Swapping side chains on a minibinder against VapC

The target was a VapC ribonuclease from Gammaproteobacteria, a member of a family best known as toxins in bacterial toxin-antitoxin systems.

Target sequence: MRFLLDTNAVIAMHKHQGFRTKLQQHHVADIAISVITQYELYYGAFNGSSQHLSANLLRIESIPFTTLTFTPEDAKRAAIVRAATKNQPIGSYDILIAAQALERDLILVTHNTREFMRVPKLRLEDWL

Starting binder, 88 residues: MSEEERREIYQVITEIRLAVFERYLDKIWSDDLDEIVPDAIEYALKRARNPRARRILIRQLRRARRGGLSAATIFLALIRELKRLARQ

This is the structural model for those sequences.
């Protein structure tokens, strides 16, 4: 396991061929998503049009990547990240995902590199 | 159930997810989503060894072929049933 996709990266794989080309260079086993991303995707499906609910749920439920749980160790790491970034805060969910990447020594795949650059020692790639 | 039987069921879930995901990414611009799920079930049936998982696959394939249900409805029911079987 090498990469953690943030929520926007997961959306990008459905929208952008360039992202899919980079994604296809890696084995499925090398890629993870966060349970936080899973929550955001389900919220988008349930908060959206009921006509699209089943299709959106299929899209989410067919994702074959490992979903990372949020552990007590991740919670301690997230508190450290939040403290380290208090002068230029990043989003609450972004902190949690960044902590999961740090605890597992994963590369965070994101287009939001300007915010995540503030997190010490976090490795980033942008596949867009 | 045995650990081997549980592993066999999770292998079926993984195979179906991969088959749907890979074809869905290729078909994102296609109107033919209703073929993706039946094709994934047929693929999984060729490989599945667990008799209880096979019975679920056959039932859901028959439902898909009768028509009147969306591919999403069939897929979500299939994954739910297989997960329930794995938790027994």
């Amino acid at each position: 396991m090498r990469f953690l996709l943030d929520t926007n990266a997961v959306i990008a794989m459905h929208k952008h061929q360039g992202f899919r080309t980079k994604l296809q260079q890696h084995h499925v086993a090398d890629i993870a998503i966060s349970v936080i991303t899973q929550y955001e995707l389900y919220y988008g499906a349930f908060n959206g049009s009921s006509q699209h609910l089943s299709a959106n749920l299929l899209r989410i439920e067919s994702i074959p990547f490992t979903t990372l749980t949020f552990t007590p160790e991740d919670a301690k790491r997230a508190a450290i990240v939040r403290a380290a970034t208090k002068n230029q805060p990043i989003g609450s969910y972004d902190i949690l995902i960044a902590a999961q990447a740090l605890e597992r020594d994963l590369i965070l795949v994101t287009h939001n590199t300007r915010e995540f650059m503030r997190v010490p020692k976090l490795r980033l790639e942008d596949w867009l | 159930m045995s650990e081997e039987e549980r592993r066999e069921i999770y292998q079926v879930i993984t195979e179906i997810r991969l088959a749907v995901f890979e074809r869905y990414l290729d078909k994102i611009w296609s109107d033919d989503l209703d073929e993706i799920v039946p094709d994934a079930i047929e693929y999984a049936l060729k490989r599945a060894r667990n008799p209880r998982a096979r019975r679920i696959l056959i039932r859901q394939l028959r439902r898909a072929r009768r028509g009147g249900l969306s591919a999403a409805t069939i897929f979500l029911a299939l994954i739910r049933e297989l997960k329930r079987l794995a938790r027994q």

The site combined a helical stretch of the target from S54 to S62, the following loop of I63, P64 and F65, and nearby helical residues including M13, H14, R20 and V28. The binder faced it with helices 1 and 4. All structures and binding effects here were computed, and would need checking by experiment. Each step altered the reference, meaning the best design up to that point.

Step 1. The swap R17->E in binder helix 1 made the modelled interaction far weaker. The arginine had formed a salt bridge with target E61, hydrogen-bonded to its backbone and rested against S62. With glutamate, no reliable binding arrangement emerged, plausibly because one carboxylate now faced another. The starting design remained the reference.

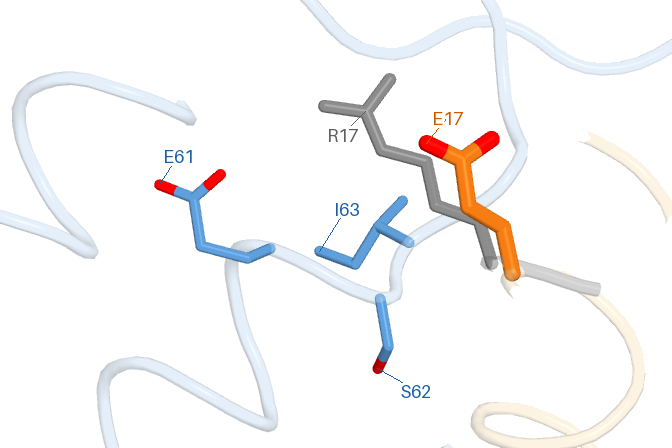
R17->E beside target E61, S62 and I63, with the old side chain gray, the new one orange and target residues blue. Only one of the repeated predictions is pictured each time, with dashes for its possible hydrogen bonds; some don't hold up in repeat predictions, and the text doesn't count them.

Step 2. Together, A72->I and K83->N in helix 4 left the modelled interaction about the same. Isoleucine extended the alanine's contact with target S54 to L57, L58 and E61, while asparagine gave up the lysine's glancing touch on E61. There was evidently room at position 72, but the pair brought no net benefit and was not kept.

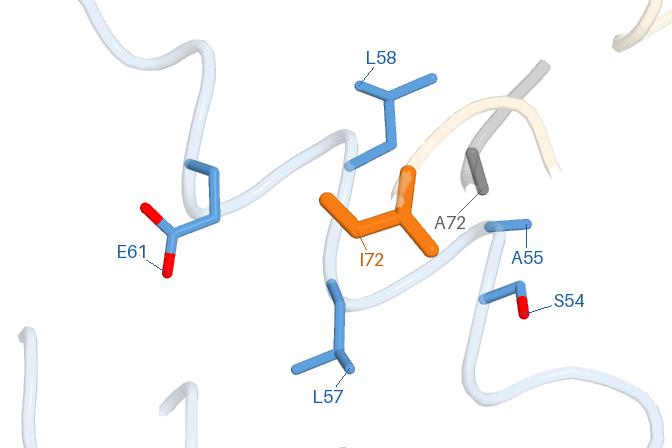
A72->I with target S54, A55, L57, L58 and E61.

Step 3. With R17->L, the modelled interaction weakened sharply, and the binder's placement became uncertain. Leucine could replace neither the arginine's salt bridge nor its hydrogen bond to target E61. Since leucine is uncharged, repulsion alone seemed not to explain step 1: the long, basic side chain probably contributed something itself. Arginine stayed.

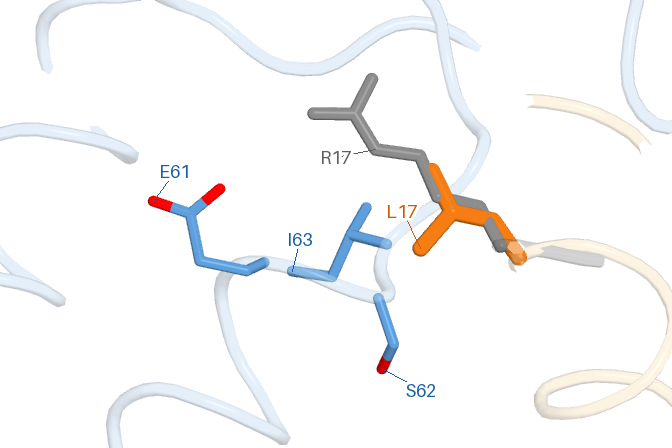
R17->L laid onto the earlier design's pose, near target E61, S62 and I63.

Step 4. D26->L in helix 1 and T73->D in helix 4 strengthened the modelled interaction. Neither original residue had made lasting contact. Now leucine lay against target Q24, and aspartate hydrogen-bonded to target S54, whose hydroxyl is a natural partner for a carboxylate. Binder L33 also reached target L58, while binder F21 lost touch with S62 and I63. Either swap could have helped, and both entered the reference.

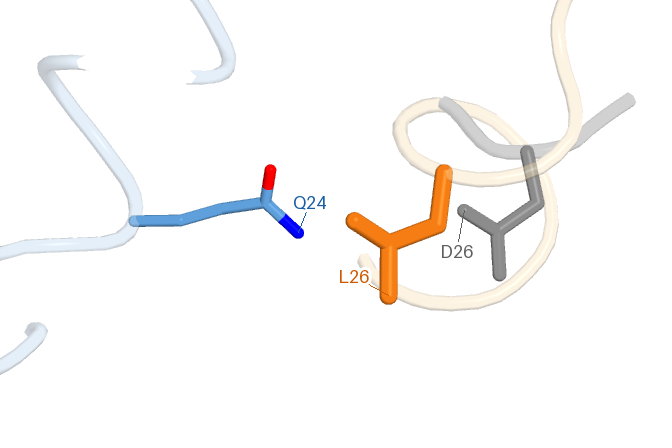
D26->L next to target Q24.

Step 5. The modelled interaction became stronger after L25->T in helix 1. The leucine's backbone had hydrogen-bonded to target R20; threonine instead settled against target M13 and H14. Its compact, partly polar side chain may have suited that mixed surface better. Binder R17 lost its salt bridge with target E61, so that particular bond appeared dispensable. T25 was carried forward.

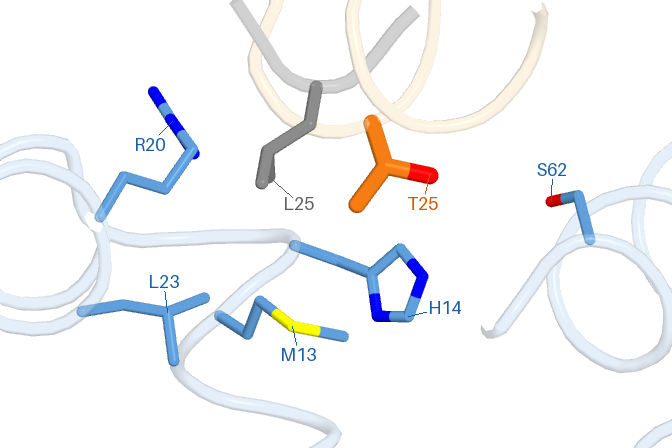
L25->T among target M13, H14, R20, L23 and S62.

Step 6. F21->N, also in helix 1, left the modelled interaction much weaker. The phenyl ring had nestled against target M13, P64 and F65, whereas asparagine offered only a hydrogen bond to the backbone of S62. The binder shifted, and its V20 and Y24 came away from target L58. New polar contacts, including the restored R17 salt bridge, apparently could not replace a large ring on a hydrophobic patch. F21 was retained.

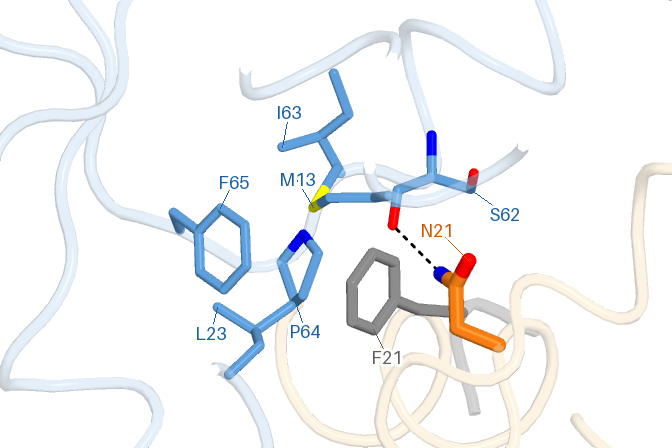
F21->N with target M13, L23, S62, I63, P64 and F65.

Step 7. Pairing R17->Y with I79->L in helix 4 greatly weakened the modelled interaction. The arginine had still been bonded to the backbone of target E61, a residue the isoleucine only grazed. The variant had no dependable placement and was dropped. Loss of the basic side chain was the likelier cause, given steps 1 and 3, though I79->L was never tested alone.

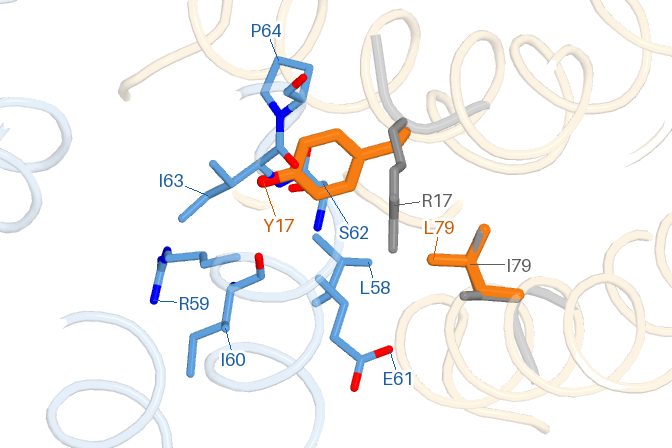
R17->Y and I79->L laid onto the earlier design's pose, with target residues L58 through P64.

Step 8. T25->V and L76->K produced a far weaker modelled interaction, with no trustworthy arrangement of the complex. Valine kept the threonine's shape but removed its hydroxyl beside target M13 and H14. Lysine put a charge in helix 4 where leucine had covered target S54, L57 and E61. Disturbing that partly hydrophobic contact could have been costly, but the two effects were inseparable. Neither swap was kept.

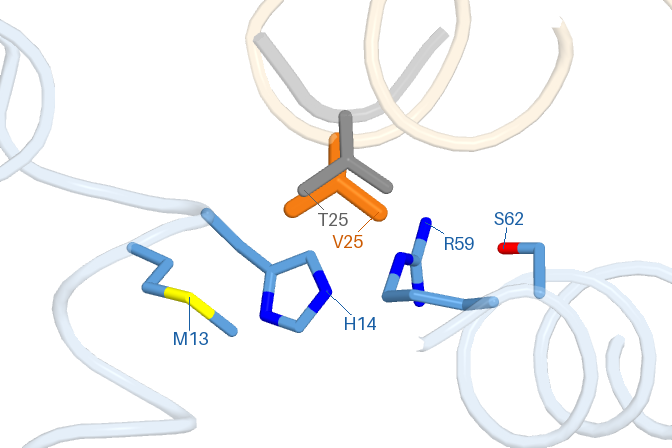
T25->V near target M13, H14, R59 and S62.

Step 9. T14->Q and R17->K, both in helix 1, gave a stronger modelled interaction. Glutamine reached target P64, which threonine had not, lying against it and hydrogen-bonding to its backbone. Lysine gave up the arginine's bond to the backbone of target E61 and lay along S62 and P64. This suggested that position 17 needed length and positive charge more than any one bond. The credit could not be divided, and the pair joined the reference.

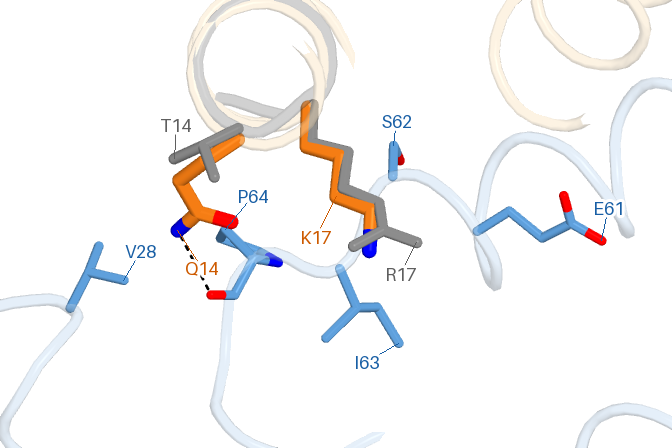
T14->Q and R17->K with target V28, E61, S62, I63 and P64.

Step 10. After K17->I and Y24->N, the modelled interaction was much weaker. Helix 1 lost both the lysine along target S62 and P64 and the tyrosine that had covered L58 and R59 while hydrogen-bonding to the latter. No convincing complex remained. Another uncharged residue at 17 might have been enough to explain this, so little could be concluded about asparagine. The reference stood.

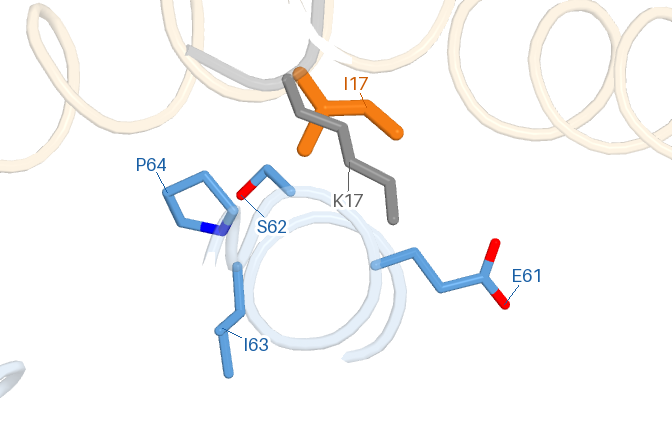
K17->I laid onto the earlier design's pose, beside target E61, S62, I63 and P64.

Step 11. L26->Y made little difference to the modelled interaction. Tyrosine preserved the leucine's contacts with target R20 and Q24 and added L23, while binder V20 lost contact with target L58. This spot seemed to accommodate either an aliphatic or an aromatic side chain without rewarding extra bulk. Leucine stayed.

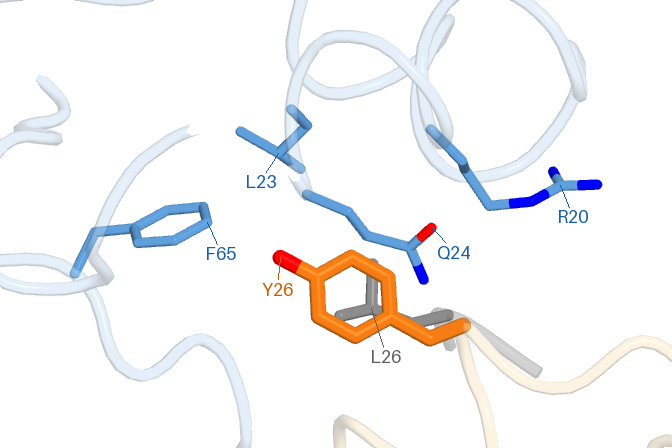
L26->Y with target R20, L23, Q24 and F65.

Step 12. The combination of Y24->F and A72->N weakened the modelled interaction considerably. Phenylalanine still covered target L58 and R59 but lacked the hydroxyl to bond with R59. Asparagine touched target S54 and L58 as alanine had, now bringing a polar amide against the leucine. Binder Q14 and L76 also lost packing against target P64 and S54, respectively. Either swap might have been responsible, and both were discarded.

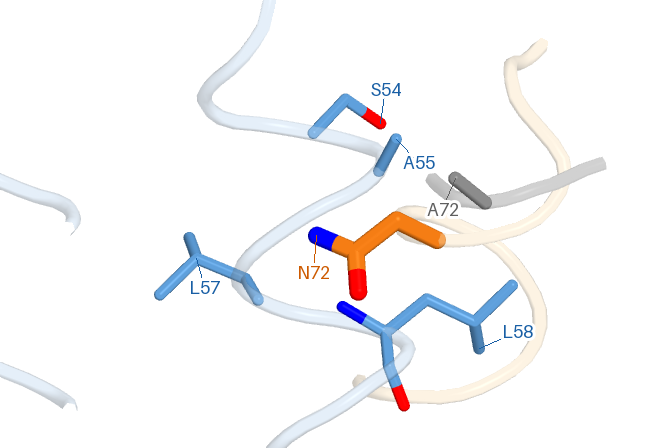
A72->N beside target S54, A55, L57 and L58.

Step 13. The modelled interaction was essentially unchanged by R59->K in binder helix 3. Neither side chain made sustained contact with the target, and the charge was conserved, although binder K17 slipped away from target P64. The swap was not adopted.

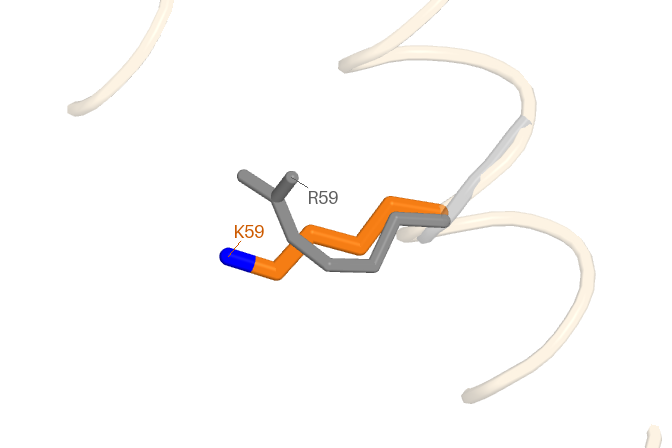
Binder R59->K, with no target residue close enough to be drawn.

Step 14. V20->A with L26->Q made the modelled interaction far weaker. Valine had fitted against target L58 and S62, but alanine only brushed S62. Glutamine likewise kept just a faint touch on target Q24, where leucine had engaged both R20 and Q24. Contacts rearranged elsewhere, with binder T25 leaving target M13. Reduced nonpolar packing along helix 1 was a reasonable explanation, though neither swap was isolated. The reference was unaltered.

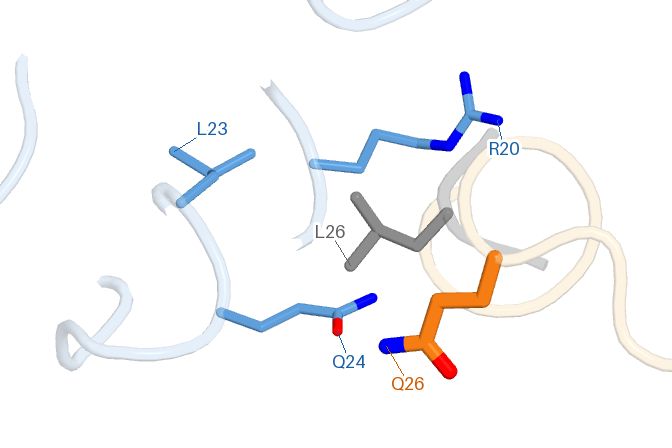
L26->Q near target R20, L23 and Q24.

Step 15. K17->R and A72->Y held the modelled interaction roughly level. Arginine hydrogen-bonded to the backbone of target E61 and I63. Tyrosine spread beyond the alanine's footprint to target L57 and E61, hydrogen-bonding to the latter. Meanwhile, binder D73 lost its bond to target S54, and binder L18 and L33 left target V28 and L58. Gains and losses may have cancelled, and the pair was set aside.

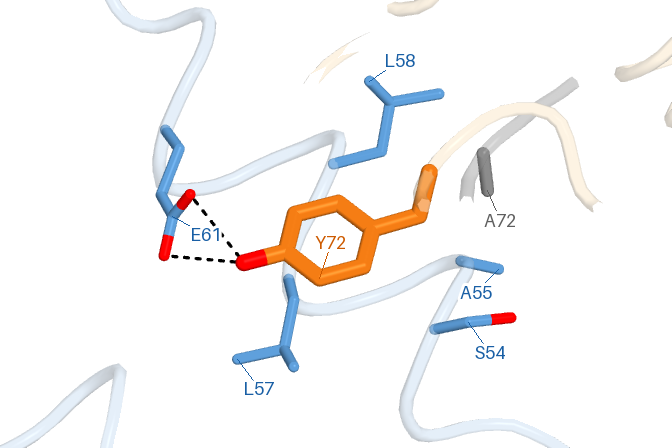
A72->Y with target S54, A55, L57, L58 and E61.

Step 16. S30->G in a binder loop and Q60->N in helix 3 made the modelled interaction stronger. Neither position had steady contact with the target before or after, and binder K17 lost its packing against target P64, so the contacts did not explain the gain. Glycine might have eased the loop's geometry, but that was conjecture. Both swaps passed into the reference.

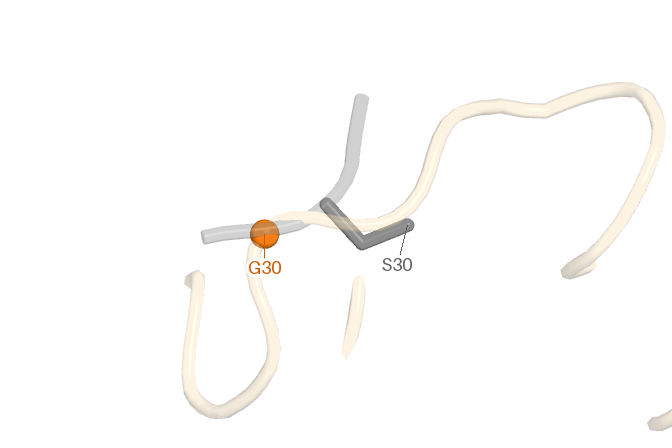
S30->G, with no target residue near enough to be drawn.

Step 17. With Y24->H, the modelled interaction stayed about where it was. Histidine remained against target L58 but lost the tyrosine's packing and hydrogen bond with R59, while binder K17 regained target P64. The bond to R59 therefore looked nonessential, which argued against blaming step 12 simply on its loss. Tyrosine was kept.

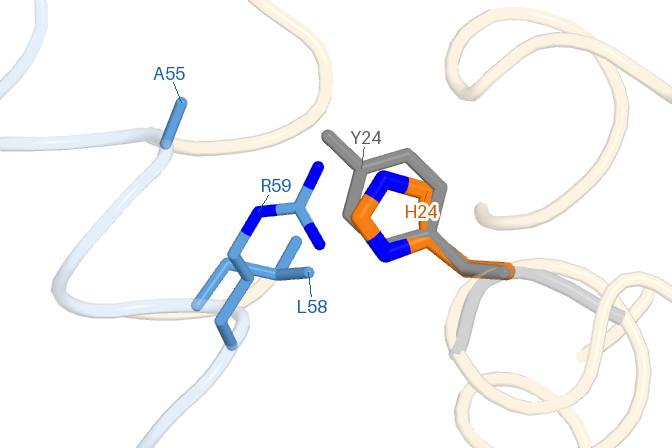
Y24->H beside target A55, L58 and R59.

Step 18. Y24->W and L76->Y weakened the modelled interaction severely. Tryptophan added target A55 to the contacts with L58 and R59, but made no hydrogen bond to R59. Tyrosine at 76 bonded to the backbone of target L57 and L58 and lost the leucine's contact with S54. Two larger rings may have crowded this helix, though the contacts did not establish that or single out either swap. Neither was retained.

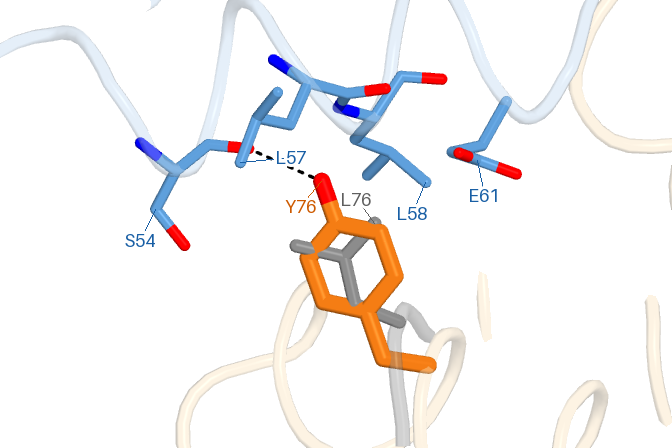
L76->Y with target S54, L57, L58 and E61.

The best design overall came from step 16 and carried T14->Q, R17->K, L25->T, D26->L, S30->G, Q60->N and T73->D. Its modelled interaction was far stronger than that of the starting binder, and its interface was predicted with confidence.

Final binder: MSEEERREIYQVIQEIKLAVFERYTLKIWGDDLDEIVPDAIEYALKRARNPRARRILIRNLRRARRGGLSAADIFLALIRELKRLARQ

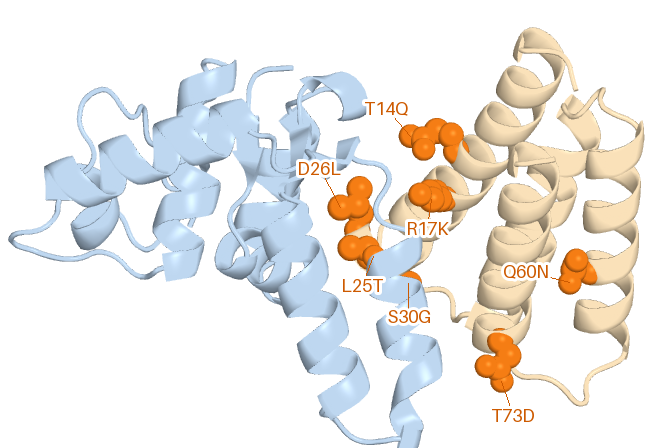
The whole final complex, with the target pale blue, the binder pale orange and side chains that differ from the start as orange spheres.

For this target, the predictions favored a binder whose helix 1 supplied a long, basic residue at 17, near target E61 and S62, and a large hydrophobic ring at 21, over target M13, P64 and F65. Threonine was preferred to leucine at 25, against target M13 and H14. Position 24 accepted tyrosine or histidine on target L58, and 26 accepted leucine or tyrosine by target R20 and Q24. Binder V20 and L76 were worth preserving on the target helix around L57 and L58, although their replacements were tested only in pairs. Binder L18, L33 and F75 added nonpolar packing but were never varied.

At the edges, the predictions favored designs with Q14 bonding to the backbone of target P64 and D73 bonding to target S54, each introduced alongside another swap. They argued most clearly against acidic or uncharged replacements at 17 and a small polar residue at 21. Paired swaps also cautioned against shrinking 20, or putting a charge or a bulky ring at 76. Added bulk at 26 or 72 widened the contact without any predicted gain in binding.